The target was a TonB C-terminal domain-containing protein from Betaproteobacteria.

Target sequence: MACLTVALALVGCSGPAPVSAPPAPAAPRPGASSAPPSSLGVAPAPALRSQQALERYAAQRLAEQNADRVYLGKPPDILLAVPVLRVDLHADGTVRRITVLREPRQAKDTVQLAIAAVHRGAPYGDLSRMPEPRMFVETFLFDEARRFKPRGLQ

Starting nanobody (VHH), numbered sequentially along the chain: QVQLQESGGGLVQAGGSLRLSCTASGRTFSIKSMGWFRQAPGKDREFVAAILFGSSIKDNAGSVKGRFTISRDNAKNTVYLQMNSLKPEDTAVYYCAADVGYSLRRPEDYDYWGQGTQVTVSS

The predicted pose of the binder on its target:
């Protein structure tokens, strides 16, 4: 019954909520109440200071966090597909946006496999000491079994 | 550009079920993921669930895992949130969001938002 409360409210409490108001950008960090992954014997995310360090670390994270979907030996002479992704990151190394830079002509499902692998690899280090843009590009060398090797491990 | 419309909210008893729908219209070809967020009075908006288009890879907040399921109907440009075993703590306005960049959990990464639909779970 409090819907008729405000003098400016010719529409009372039913006035348009400013849906353009962004989601609370300083939303409480819900994960702050949970044990961080590093407290469970996992090394803390390294502080990365250069693009080269980020690219090297991201390839390692992709391989480690997708171990059952990665091959580490020599790529086959003929690859199934070679999607290329741009991954934009937040300062804490979580994924902000993924852009498909190259979609293969065949086996287009490998694009989605690569995108999933990127999400499994997050976070990609502490990037607070790197200037914008915080991003890497990775090329995924897929074999016939739909396993990949990140080109950054070549 | 893209408009999102939620439906399916309402009043339900604890232990009950609801299914929320979100239909995208406009330039929907650009959408790469959609998600559900919720906001209870006096609390911040929180992630509930998201789905990547193409792969159907899904992600759920821990608080709803096993109870809520996100799904997609590509033919209708619609995502659903099946909410089972509802608790009073699930009472909130539920917002649909859509993204062009395969984002999952962060509300600030989503480009488009619906108006919200009220879900009230009574004891």
């Amino acid at each position: 019954m409090a819907c008729l409360t405000v003098a400016l409210a010719l529409v009372g409490c039913s006035g348009p909520a400013p849906v353009s108001a962004p989601p609370a950008p300083a939303a409480p960090r819900p994960g702050a109440s949970s044990a961080p992954p590093s407290s469970l014997g996992v090394a803390p995310a390294p502080a990365l200071r250069s693009q080269q360090a980020l690219e090297r670390y991201a390839a390692q994270r992709l391989a480690e966090q997708n171990a059952d979907r990665v091959y580490l030996g020599k790529p086959p002479d003929i690859l199934l597909a070679v999607p290329v992704l741009r991954v934009d990151l937040h300062a804490d190394g979580t994924v902000r946006r993924i852009t498909v830079l190259r979609e293969p002509r065949q086996a287009k499902d490998t694009v989605q496999l690569a995108i999933a692998a990127v999400h499994r690899g997050a976070p990609y280090g502490d990037l607070s000491r790197m200037p914008e843009p915080r991003m890497f590009v990775e090329t995924f060398l897929f074999d016939e079994a739909r396993r990949f090797k990140p080109r950054g491990l070549q | 550009q893209v408009q999102l419309q939620e439906s399916g909210g309402g009043l339900v008893q604890a232990g009950g079920s609801l299914r929320l729908s979100c239909t995208a219209s406009g330039r929907t070809f650009s959408i790469k993921s959609m998600g559900w967020f919720r906001q209870a009075p006096g609390k911040d908006r929180e992630f509930v669930a998201a789905i990547l288009f193409g792969s159907s890879i899904k992600d759920n907040a821990g608080s709803v895992k096993g109870r809520f399921t996100i799904s997609r109907d590509n033919a209708k440009n619609t995502v659903y949130l099946q909410m089972n075993s509802l608790k009073p703590e699930d009472t909130a306005v539920y917002y649909c969001a859509a993204d062009v960049g395969y984002s999952l959990r962060r509300p600030e990464d989503y480009d488009y938002w619906g108006q919200g639909t009220q879900v009230t779970v009574s004891s």

All structures and changes in binding described here came from prediction, not measurement.

The first step, L104T in the binder's CDR3, ranked far worse than the starting design. Leu104 had rested against His119 on a target helix, and with threonine no reliable binding pose was found. The shorter, more polar side chain probably could not cover the histidine ring as leucine did.

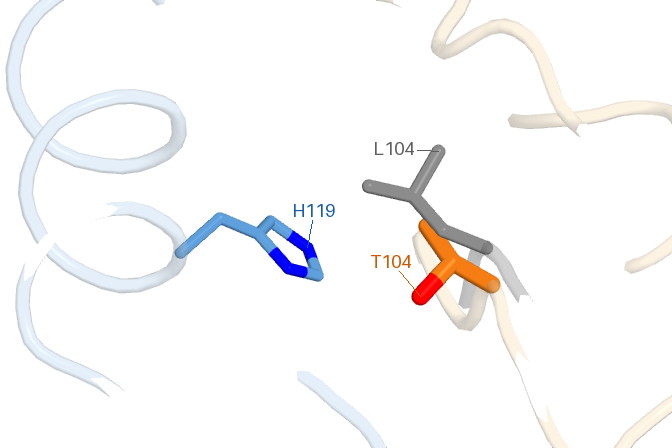
L104T beside target His119, with the old side chain in gray, the new one in orange and target residues in blue. These views use one predicted model apiece and draw its polar contacts as dashes; some don't hold up in repeat predictions, and the text doesn't count them.

R106H, also in CDR3, made the modelled interaction much stronger and became the running best. Arg106 had packed against target His90, hydrogen-bonded to Thr94 and formed a salt bridge with Asp92. Histidine kept the His90 and Thr94 contacts but gave up the salt bridge. The binder settled into a new position, separating its Asp111 from target Arg97, while its Leu52 met target His119 and its Ile57 reached His119 and Arg120. The compact ring may have allowed closer packing on the helix, worth more than the exposed charge pairs it cost.

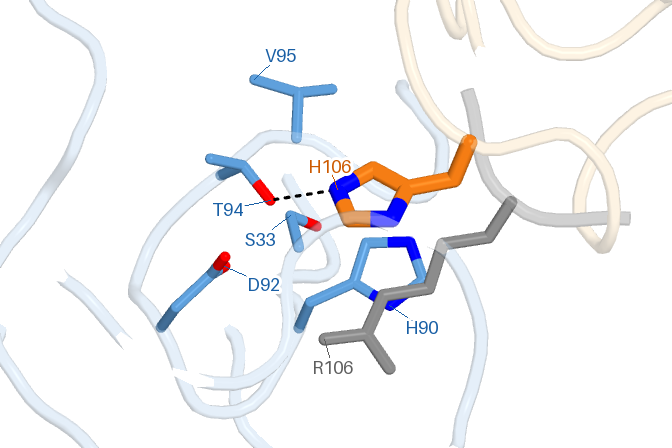
R106H with target Ser33, His90, Asp92, Thr94 and Val95.

P107M left the ranking essentially unchanged and was not kept. Neither proline nor methionine at this CDR3 position made lasting contact with the target, so the longer hydrophobic chain apparently had little to offer.

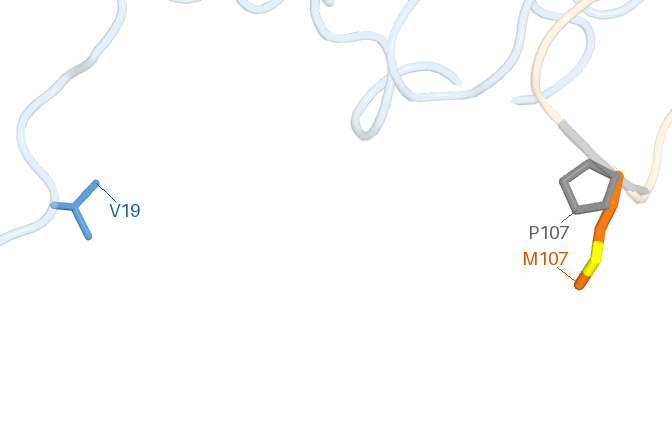
P107M with target Val19.

With E108Y, the design underperformed the running best in silico. Glu108 in CDR3 had lain against target His90, whereas tyrosine found no stable partner. The pose also moved, drawing the binder's Ile57 off target His119. The bulky ring seemed a poor fit beside His90.

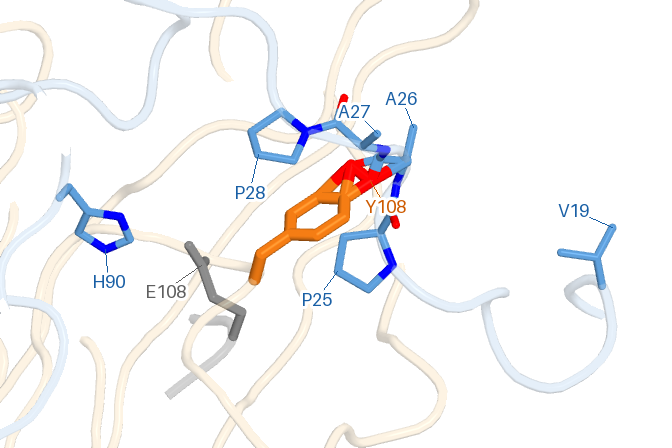
E108Y with target Val19, Pro25, Ala26, Ala27, Pro28 and His90.

The next step, D111Y in CDR3, ranked worse. Asp111 no longer engaged the target in the running best, and tyrosine did not engage it either. The binder shifted, but the contacts gave no clear reason for the decline.

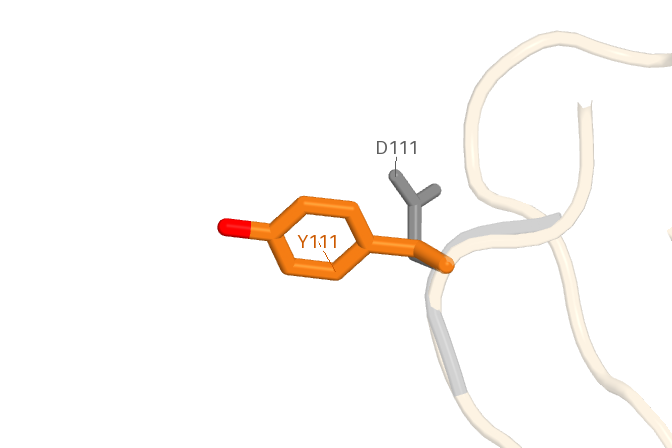
D111Y, with the old binder superimposed on the new pose and no target residue near enough to draw.

G54Y and P107I together ranked level with the running best and were set aside. In CDR2, Gly54 had only grazed target Gln112, and tyrosine packed against it, while binder position 107 stayed clear of the target. In the altered pose, the binder's Tyr102 gained a hydrogen bond to Gln112, but its Leu52 left target His119. These gains and losses may have cancelled.

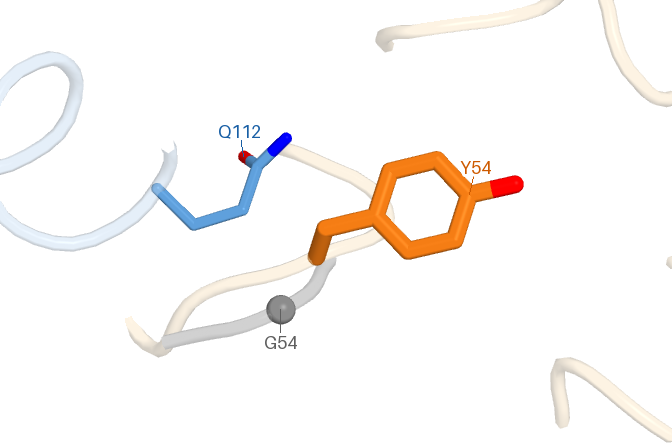
G54Y with target Gln112.

E108Q made no appreciable difference in silico, so glutamate stayed. Glutamine lay against target His90 just as glutamate had. Taken with the tyrosine result, this suggested that size and shape mattered more here than negative charge.

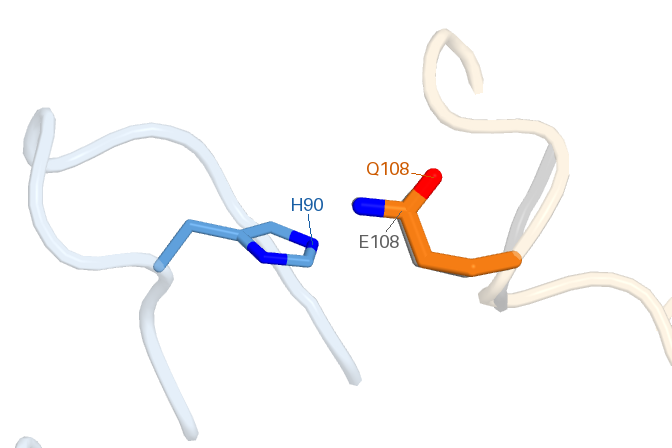
E108Q with target His90, the old binder superimposed on the new pose.

The CDR3 pair Y102T and P107Y ranked far worse, and no credible complex emerged. Tyr102 had packed against target Ile98 and Ile115, spanning strand and helix, and made a backbone hydrogen bond to His119. Threonine is too small to fill that hydrophobic space. Since position 107 had tolerated other residues, Y102T was the likelier cause, although it was not tested alone.

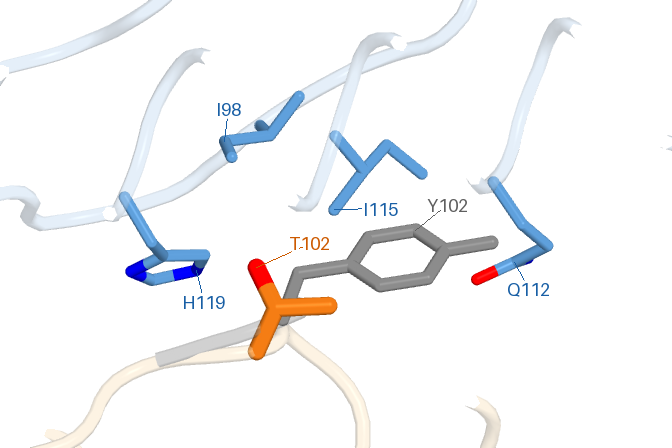
Y102T with target Ile98, Gln112, Ile115 and His119.

Combining G54S with L104G greatly weakened the modelled interaction, leaving the pose undefined. Gly54 had hardly reached target Gln112, but Leu104 had covered His119, and glycine removed that side chain altogether. The result echoed L104T and pointed to the leucine, though this step could not separate the mutations.

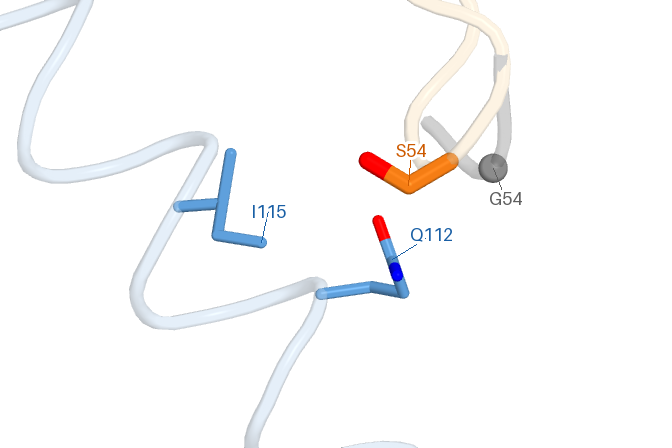
G54S with target Gln112 and Ile115, the variant superimposed on the earlier design's pose.

F53L and K58T, both in CDR2, jointly outperformed the running best in silico and were carried forward. Phe53 had brushed target Gln112, leucine made no persistent contact, and position 58 stayed off the target before and after. The contacts therefore did not explain the gain, and neither mutation could be credited alone.

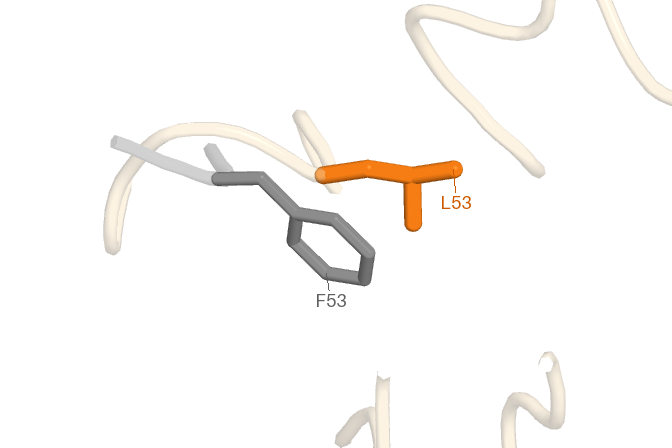
F53L, with no target residue near enough to draw.

I57W with G101Y ranked about the same as the new running best and was not retained. Tryptophan in CDR2 covered target Ala116, His119 and Arg120, as isoleucine had. Tyr101 in CDR3 preserved glycine's main-chain hydrogen bond with target Ile98 and added packing on Arg97. As the pose adjusted, binder Leu52 reached target Ile115, and binder Ser103 bonded to the backbone of target Arg96. The large rings were accommodated, but the added contacts brought no net predicted benefit.

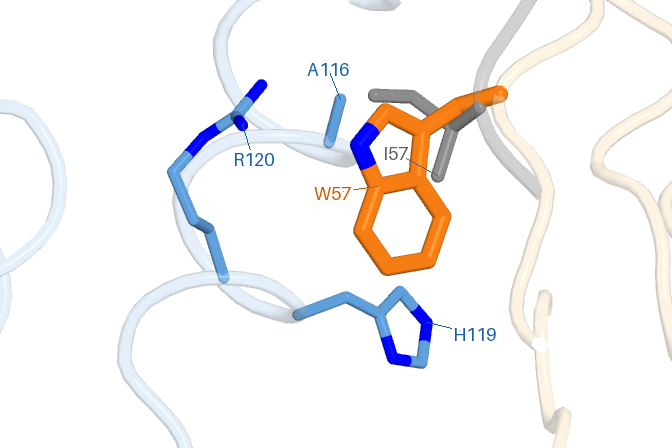
I57W with target Ala116, His119 and Arg120, the old binder superimposed on the new pose.

The modelled interaction became far weaker with L52V and D109K, and the binder could not be placed with confidence. Leu52 in CDR2 had leaned on target His119, while Asp109 in CDR3 had hydrogen-bonded to His90 and packed against Arg96. Valine shortens the reach to the helix, and lysine would put a positive charge beside an arginine. Either or both could have been responsible.

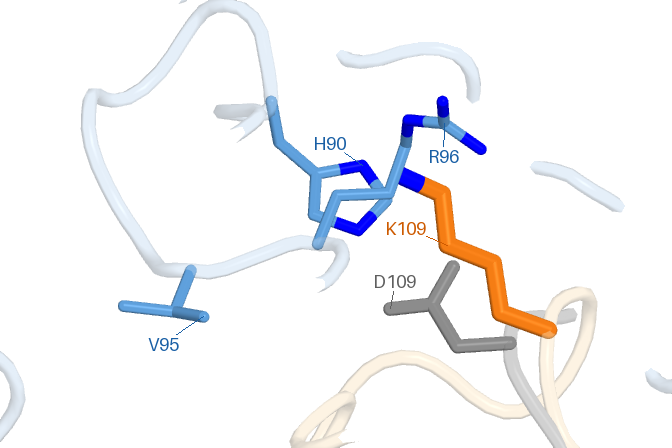
D109K with target His90, Val95 and Arg96, the variant superimposed on the earlier design's pose.

Restoring arginine through H106R ranked far worse. The salt bridge with target Asp92 returned, and binder Ser103 bonded to the backbone of target Arg96. However, the pose changed, pulling binder Ile57 off target His119 and Arg120 and binder Glu108 off target His90. This reversal supported the inference that arginine's long reach came at the expense of more valuable packing.

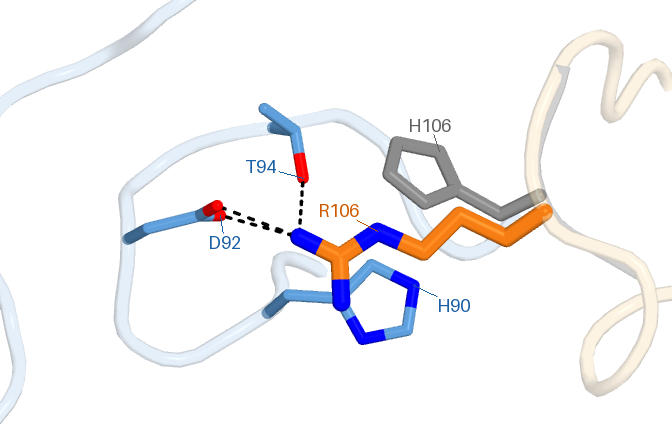
H106R with target His90, Asp92 and Thr94, the old binder superimposed on the new pose.

S56G in CDR2 underperformed in silico. Neither residue held a contact with the target, yet the binder moved and neighbouring Ile57 lost target His119 and Arg120. The bond from binder Ser103 to the target's Arg96 backbone appeared again without rescuing the design. Glycine's flexibility may have loosened the loop that presents position 57.

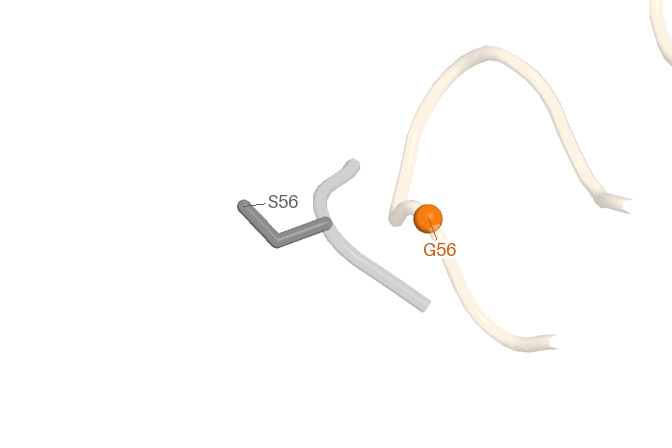
S56G, with no target residue near enough to draw.

On its own, G54S neither raised nor lowered the ranking noticeably, and glycine was kept. Serine packed against target Gln112 and hydrogen-bonded to it, but such a bond may do little more than replace one with water. This tolerance further implicated L104G in the earlier double mutation.

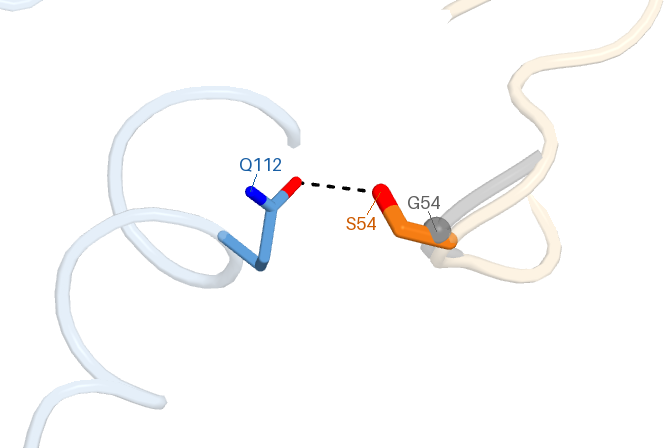
G54S with target Gln112, the old binder superimposed on the new pose.

D109Y fell far below the running best in silico and yielded no dependable pose. Aspartate had hydrogen-bonded to target His90 and sat against Arg96, where its negative charge was probably welcome. Tyrosine, like lysine before it, is larger and lacks that charge, suggesting a need for a small acidic residue.

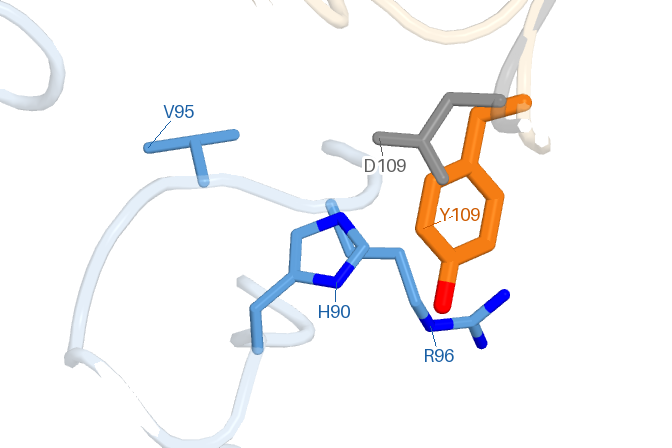
D109Y with target His90, Val95 and Arg96, the variant superimposed on the earlier design's pose.

I57Y strengthened the modelled interaction and became the running best. Tyrosine lay across the same target residues as isoleucine, Ala116, His119 and Arg120, and a shift in pose brought binder Leu52 onto target Ile115 and Ala116. A flat ring with a polar tip plausibly suited this partly polar helix face. Tryptophan had brought no gain alongside G101Y, so not every aromatic could be assumed to help.

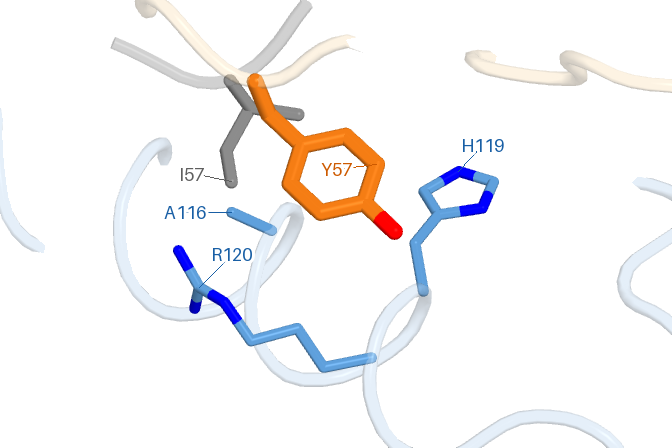
I57Y with target Ala116, His119 and Arg120.

R105M in CDR3 ranked on a par with the running best and was not adopted. Arginine had no regular partner on the target, whereas methionine touched Thr94 as the pose moved. This peripheral contact apparently added little.

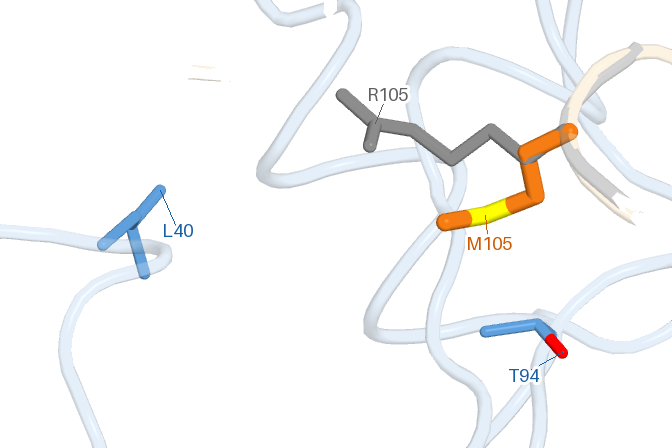
R105M with target Leu40 and Thr94.

The best design overall carried F53L, I57Y, K58T and R106H, ranked far better than the start and had a confidently predicted interface.

Its sequence was: QVQLQESGGGLVQAGGSLRLSCTASGRTFSIKSMGWFRQAPGKDREFVAAILLGSSYTDNAGSVKGRFTISRDNAKNTVYLQMNSLKPEDTAVYYCAADVGYSLRHPEDYDYWGQGTQVTVSS

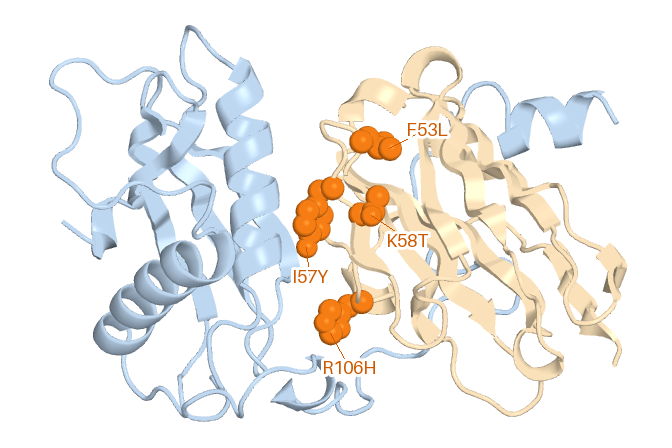
The whole final complex, with the target in pale blue, the binder in pale orange and side chains that differ from the start as orange spheres.

The predictions favored a binder that covered the target helix around His119 while holding the nearby strand and the loop residues His90 and Thr94. On the helix, they favored leucine at binder positions 52 and 104 and tyrosine at 57, together covering target Ile115, Ala116, His119 and Arg120. Binder Tyr102 supplied a large ring between target Ile98 and Ile115, and position 101 bonded to Ile98 through its backbone. Around target His90, the preferred binder residues were a compact histidine at 106, glutamate or glutamine at 108, and aspartate at 109 beside target Arg96. Away from the contacts, the predictions favored Ser56, Asp111 and the Leu53 and Thr58 pair.

The changes to avoid were shrinking Leu104, placing tyrosine at 108, 109 or 111, and putting glycine at 56. Smaller residues at 52 and 102 and lysine at 109 were also suspect, though tested only in pairs. Extra contacts with target Gln112 earned no predicted gain, and reaching for the Asp92 salt bridge with arginine at 106 was strongly disfavored, probably because it cost packing on the helix.